# An antibody Fv against a Streptomyces cupin domain protein

The surface this antibody covers is made mostly of loops, with a few strand residues alongside. It mixes acidic and basic side chains with histidines and a run of largely small or nonpolar residues whose backbone is available for hydrogen bonding. It belongs to a cupin domain protein from an unclassified Streptomyces, and the sequence may represent just one domain.

Target sequence: MRGIRLALLCLAAAAATAPSAATAPSAATATPGHGVSAVELAAGVSRQGIRASLDERAEVTVREVTIAPGGATGWHYHRGPLLVVVKSGFLTEYVYDAKRNRCRLVANSRGQSFVEPHGPENVHIGLNRGARPVVLYASYILPVGSALAIDAPAPPRTARDCPRV

Starting heavy-chain and light-chain variable domains: VH: EVQLQQSGPELVKPGASVKMSCKASGYTFTDHRMHWVKQKPGQGLEWIGFITLSSGNAKYNEKFKGKATLTSDKSSSTAYMELSSLTSKDSAVYYCAREKWSSPNLKYWGQGTTLTVSS VL: DVLMTQTPLSLPVSLGDQASISCRSSQSLQDKFGVNFLEWYLQKPGQSPKLLIYKASNRASGVPDRFSGSGSGTDFTLKISRVEAEDLGVYYCFQSLQLPRTFGGGTKLEIK

Computed backbone of the complex, before any changes:
Amino acid sequence: MRGIRLALLCLAAAAATAPSAATAPSAATATPGHGVSAVELAAGVSRQGIRASLDERAEVTVREVTIAPGGATGWHYHRGPLLVVVKSGFLTEYVYDAKRNRCRLVANSRGQSFVEPHGPENVHIGLNRGARPVVLYASYILPVGSALAIDAPAPPRTARDCPRV
Amino acid sequence: EVQLQQSGPELVKPGASVKMSCKASGYTFTDHRMHWVKQKPGQGLEWIGFITLSSGNAKYNEKFKGKATLTSDKSSSTAYMELSSLTSKDSAVYYCAREKWSSPNLKYWGQGTTLTVSS
Amino acid sequence: DVLMTQTPLSLPVSLGDQASISCRSSQSLQDKFGVNFLEWYLQKPGQSPKLLIYKASNRASGVPDRFSGSGSGTDFTLKISRVEAEDLGVYYCFQSLQLPRTFGGGTKLEIK
């Protein structure tokens, strides 16, 4: 699919007879902000380029998610993409590939970011196999009114490389 | 086991307000949506709205906007519903029900709070 | 709003009979991935509703296999293959795709 860029050639016919200006704007001077404060919640770098889109009205929900040592999310999928930052710990994720009847392992640790693909063909489980909590900041980009996740069956017992939970 | 304990029955006069509670226990996550459902005597179920306990963000059925106000206290895992400007039409049993973080279905239900608005 | 219409309103049965309850919605309950966000609940007298079926056909944990759900889009059916006394009560369909969430009007399953 190709995005259509609207290139509008704007020819501004400026016929302003301005009075002589004694002052030029200072283009090098920044406009200072005031009354603004901010705290960085988490930051991460992705291994690949980031692309996340939803072609309908979305509800964007940001969550801090904690997975205790030995914890697991259960098998699920989402109705839209997630943008995730790992704030601390080591997240082990298995994604079921139904065409190959096999899971693949994806690992992300503190300082990493990723997009979680969505839809029922992208069933996955998140695990904490470490001794410390995993803390994530996740942006859920979902159709309005969606549950944040949708339960899915575990992969078939015949599936290769899938975790037992 | 997840349990939802609702506050006791209320008998109130028309024009008053009432605030009822729903306390969740038996699990370690506070990150879920609490739904509220109305049932008039001998009648069916009507969805009021939900609130996310961790953030206090609420969604309402338009029919109940201005009538119901949903709030939460995440430190006590308690959701609240306030009903204002009460009339006899508000007499009903009110249920809370919990959505799992991984499912939109309402797996866990409170026992219900009976509201009687006597004229 | 999504209107949910259940039929019949009352369903008298003998124990051991098969029962069938219909739910129709005014809009499709199927999302762009083909998943149907239709649930069935049972409310026994004096009790809170309990989840029976989710995603149109999946039985909730602890629900006997005599309960089955089927259908897609706008037409859904709950079947009970052999009615037992514990199955009596009011059955509600519920859609969880759109806001506001909406219930059907209910179907009372009762002994003849």

Numbering runs sequentially along each chain, without an antibody numbering scheme. All structures and changes in binding described here are computed, and none has been checked by experiment.

In the starting model, the heavy chain's CDR-H3 lies along the target's A147 to D151 stretch, where heavy-chain K100 forms a salt bridge with target D151. Heavy-chain D31 and K59 pair with target R63 and E59, respectively. The light chain's CDR-L1 covers target R79 and the H118 to P120 loop, while its CDR-L3 reaches target G145.

Each design adds a mutation to the reference, meaning the best design so far, and is compared with it. The starting antibody is the first reference.

## Heavy-chain T52S

Heavy-chain T52S, in CDR-H2, is predicted to bind better. Neither threonine nor serine makes a lasting contact with the target here, so the direct contacts do not explain the gain. The difference appears in CDR-H3, where heavy-chain W101 gains backbone-to-backbone hydrogen bonds with target L148 and A149. Removing a methyl group may let the neighbouring loops settle differently. This design becomes the reference.

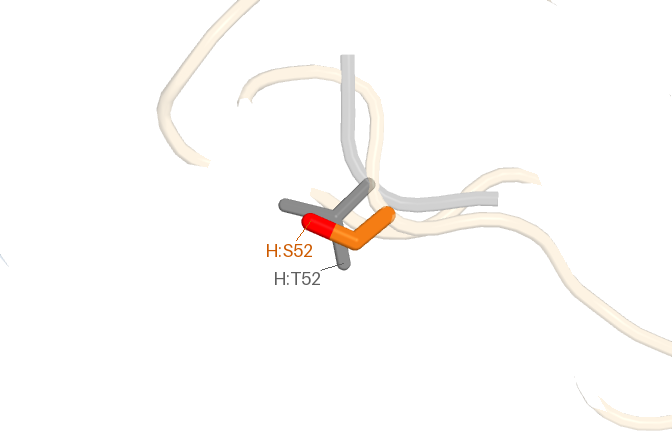
Heavy-chain T52S, with the old side chain in gray and the new one in orange; target residues, blue in these close-ups, are too distant to appear here. Throughout, dashed lines are the polar contacts of just the one model drawn; only those that persist from model to model count as bonds in the text.

## Heavy-chain W101S

The design with heavy-chain W101S ranks lower. In the reference, this CDR-H3 tryptophan rests against target T73, H76 and A149 while its backbone bonds to target L148 and A149. Serine keeps none of this and only grazes target D151. It has the same backbone groups, so the missing hydrogen bonds suggest that the large ring helps hold the loop in position. Tryptophan stays.

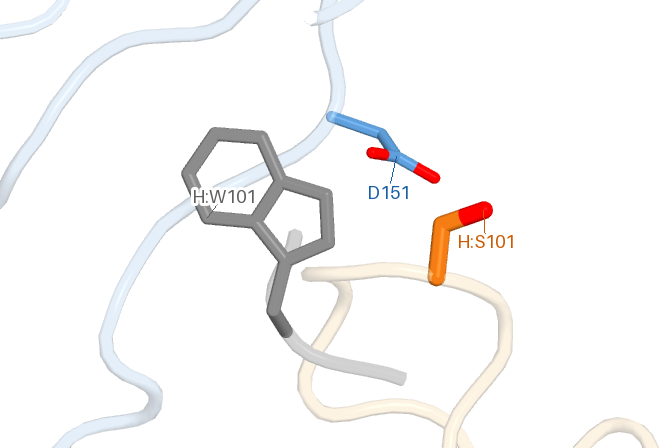
Heavy-chain W101S beside target D151, with the old binder superimposed on the new pose.

## Light-chain R101E

Light-chain R101E, in CDR-L3, is expected to hurt binding. Arginine donates a hydrogen bond to the backbone of target G145. Glutamate cannot donate to a backbone carbonyl and finds no stable partner. Heavy-chain W101 also loses its contact with target H76 and its backbone bonds to target L148 and A149, so the disturbance seems to spread across both chains. The reference keeps arginine.

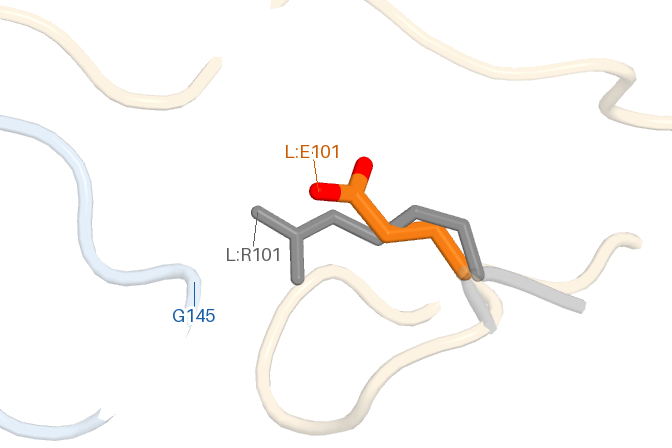
Light-chain R101E with target G145.

## Heavy-chain W101F

With heavy-chain W101F, the antibody comes out behind in the prediction. Phenylalanine still touches target T73, but tryptophan's packing on target H76 and A149 is gone, along with the backbone bonds to target L148 and A149. Taken with the serine result, this suggests that the site needs the breadth of the indole, and that a smaller aromatic ring falls short. The mutation is dropped.

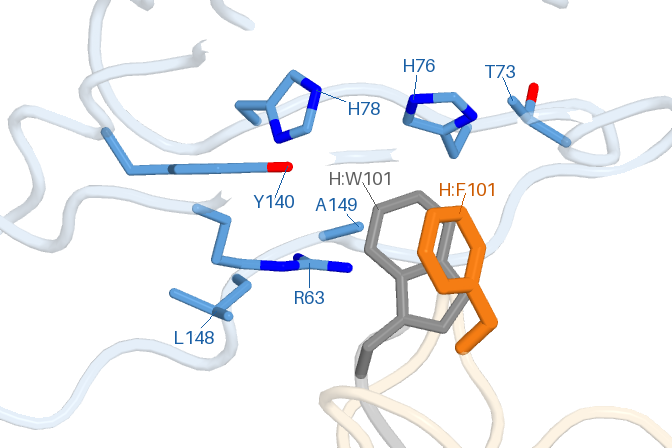
Heavy-chain W101F among target R63, T73, H76, H78, Y140, L148 and A149.

## Light-chain D31S

Light-chain D31S is predicted to diminish binding. This CDR-L1 aspartate forms a salt bridge with target R79, whereas neutral serine has no persistent contact. Elsewhere, light-chain V35 meets target P120 and the backbone of light-chain L97 bonds to target R79, but these additions apparently do not make up for the lost charge pair. Aspartate remains.

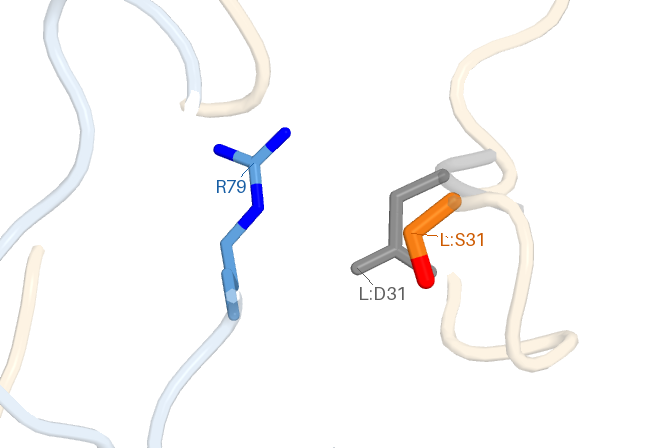
Light-chain D31S with target R79.

## Light-chain L97Y

Light-chain L97Y, in CDR-L3, ranks below the reference. Leucine only brushes target R79 and V144, while tyrosine lies against R79 and bonds to it through its own backbone. The added contacts do not account for the outcome, although fitting a bulky ring here may carry a cost. Leucine is retained.

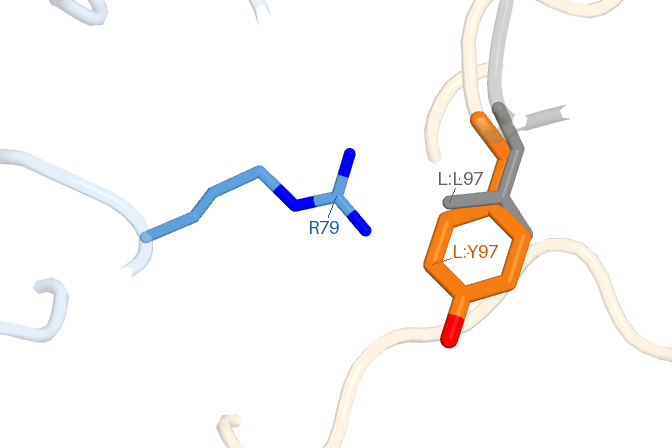
Light-chain L97Y with target R79.

## Light-chain F33L

The prediction puts light-chain F33L behind. In CDR-L1, phenylalanine spans target R79, H118, G119 and P120. Leucine keeps the last three but loses R79, and heavy-chain W101 loses its backbone bonds to target L148 and A149. A flat aromatic face probably suits the arginine and the adjoining loop better than a branched aliphatic group does. The reference is unchanged.

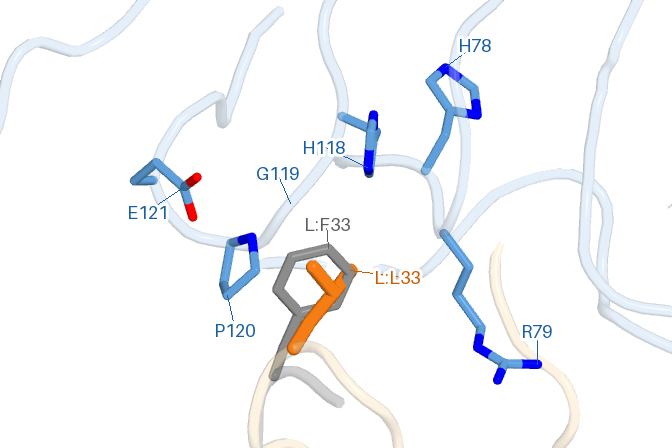
Light-chain F33L with target H78, R79 and H118 to E121.

## Heavy-chain E99Q

Heavy-chain E99Q, in CDR-H3, is predicted to boost binding. Both glutamate and glutamine make only glancing contact with target A147. Nearby, heavy-chain S102 gains packing on target A149, while light-chain K55 loses its hydrogen bond to the backbone of target D151.

That exchange does not clearly explain the gain. Glutamine removes a negative charge while preserving shape and polarity, which may suit a position that has no charged partner on the target. This design, carrying heavy-chain T52S+E99Q, becomes the reference.

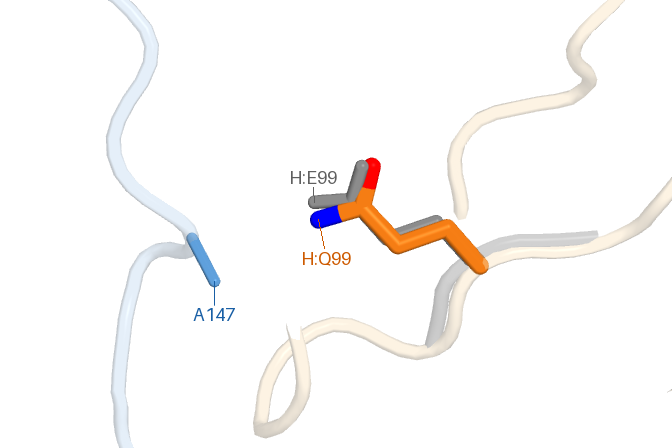
Heavy-chain E99Q with target A147.

## Light-chain F33Y

Light-chain F33Y ranks about level with the reference. Like phenylalanine, tyrosine covers target R79, G119 and P120, and it makes a hydrogen bond to target H118 in place of the earlier packing. This fits the idea that the aromatic ring is what matters, with the hydroxyl adding no clear benefit. Phenylalanine is kept.

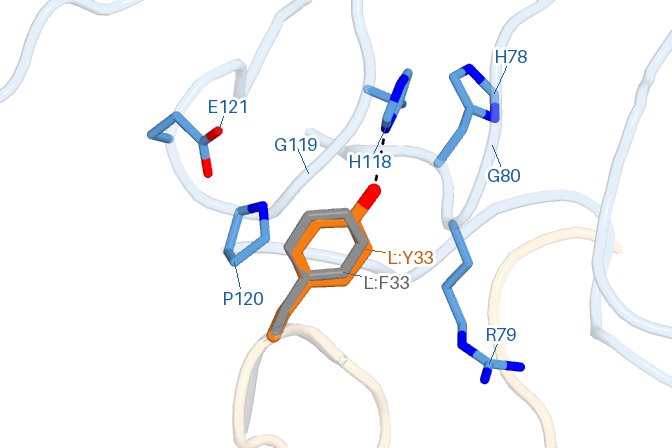
Light-chain F33Y with target H78 to G80 and H118 to E121.

## Heavy-chain P104D

Predicted binding is essentially unchanged by heavy-chain P104D, in CDR-H3. Proline sits against target A147. Aspartate preserves that contact and adds a hydrogen bond to the A147 backbone, while heavy-chain R33 gains one to the backbone of target G145. The cost of stripping water from a carboxylate, or of losing proline's rigidity, may cancel these gains. The reference retains proline.

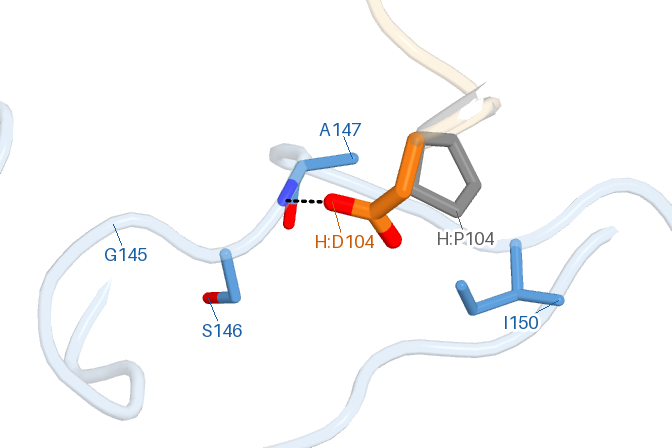
Heavy-chain P104D with target G145, S146, A147 and I150.

## Light-chain D31A

Light-chain D31A is predicted to bind worse. In the current reference, aspartate both packs against target R79 and forms a salt bridge with it. Alanine hardly reaches the arginine, and light-chain F33 loses its contact with R79 too. The aspartate may therefore also position the arginine against the aromatic ring. The mutation is not carried forward.

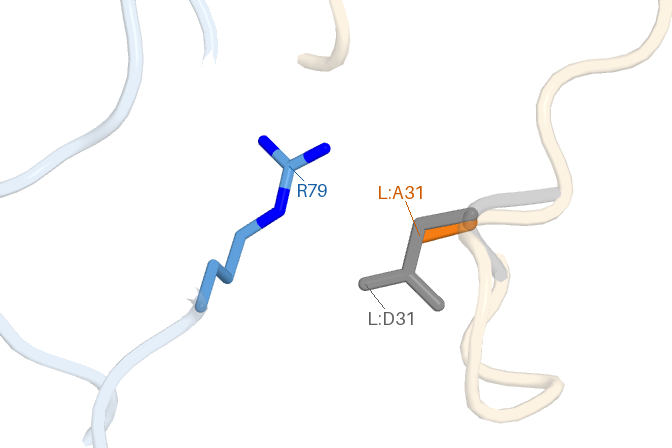
Light-chain D31A with target R79.

## Heavy-chain Q99M

Heavy-chain Q99M ranks far lower. Glutamine's faint contact with target A147 disappears, but the larger changes lie elsewhere. Heavy-chain K100 loses its salt bridge to target D151, and heavy-chain W101 loses its backbone bonds to target L148 and A149. Heavy-chain P104 now touches target I150, and light-chain K55 regains its bond to the target D151 backbone.

Methionine is uncharged like glutamine, so neutrality alone is not enough. The polar amide may help support the shape of CDR-H3. Glutamine stays.

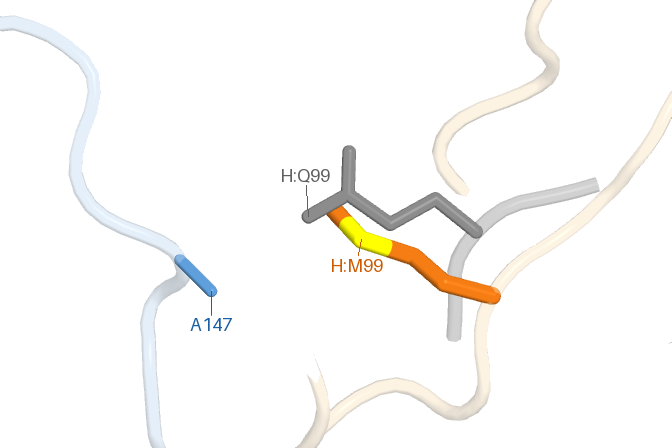
Heavy-chain Q99M with target A147.

## Light-chain D31R

Light-chain D31R comes out far behind in the prediction. It replaces the salt bridge with a positive charge close to target R79. Light-chain F33 loses R79 and picks up target E121, and the backbone of light-chain L97 bonds to R79. Heavy-chain W101 and P104 lose their packing on target H76 and A147, respectively.

Repulsion added to the loss of attraction plausibly explains why arginine fares worse than serine or alanine did. The reference keeps aspartate.

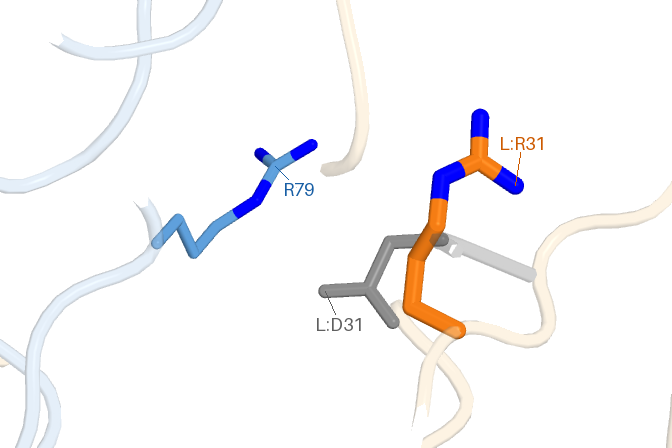
Light-chain D31R with target R79.

## Heavy-chain P104Y

Heavy-chain P104Y is expected to hurt binding. Where proline touches only target A147, tyrosine packs against target R79, S146, A147 and I150, with hydrogen bonds to R79, S146 and the A147 backbone. These contacts alone do not explain the lower rank. Since compact aspartate is tolerated, the larger ring may crowd the site. Proline remains.

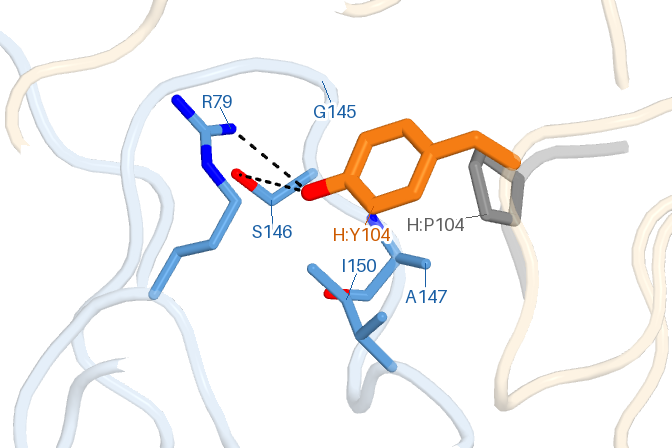
Heavy-chain P104Y with target R79, G145, S146, A147 and I150.

## The best design

The best design carries heavy-chain T52S+E99Q and the original light chain. It is predicted to bind far better than the starting antibody, with a confidently modelled interface. Both mutations appear to work indirectly, as neither side chain has much contact with the target.

Its sequences: VH: EVQLQQSGPELVKPGASVKMSCKASGYTFTDHRMHWVKQKPGQGLEWIGFISLSSGNAKYNEKFKGKATLTSDKSSSTAYMELSSLTSKDSAVYYCARQKWSSPNLKYWGQGTTLTVSS VL: DVLMTQTPLSLPVSLGDQASISCRSSQSLQDKFGVNFLEWYLQKPGQSPKLLIYKASNRASGVPDRFSGSGSGTDFTLKISRVEAEDLGVYYCFQSLQLPRTFGGGTKLEIK

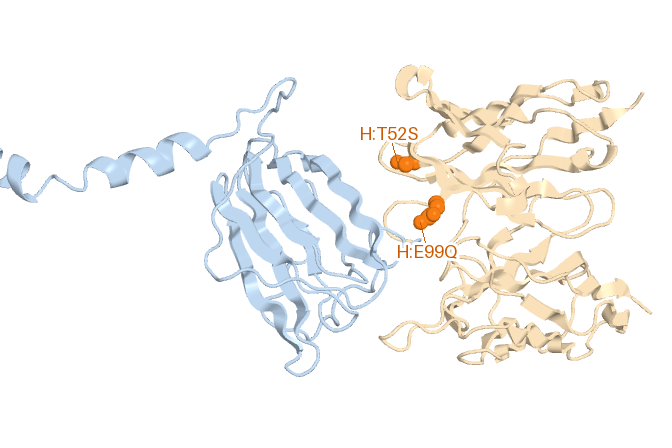
The whole final complex, with the target in pale blue, the binder in pale orange and the side chains changed by heavy-chain T52S+E99Q as orange spheres.

## What this target wants from a binder

The predictions favor a CDR-H3 that pairs its backbone with target L148, A149 and D151. Heavy-chain 101 does best as tryptophan, which packs on target H76, L148 and A149 in the final model. Away from direct contact, serine is preferred to threonine at heavy-chain 52, and neutral, polar glutamine is preferred at heavy-chain 99. A compact proline or aspartate suits heavy-chain 104.

Around target R79, the predictions favor a negative charge at light-chain 31 and an aromatic ring at light-chain 33 that also covers target H118 to P120. Arginine at light-chain 101 supplies a donor for the target G145 backbone. The salt bridges from heavy-chain D31, K59 and K100 to target R63, E59 and D151 are present in the final model, though no mutation tests them directly.

The changes most strongly disfavored are a positive charge at light-chain 31 and methionine at heavy-chain 99. The predictions also argue against shrinking heavy-chain W101, neutralizing light-chain D31, replacing the light-chain F33 ring with leucine or reversing the charge of light-chain R101. Tyrosine at light-chain 97 or heavy-chain 104 is likewise disfavored, despite the extra contacts it makes.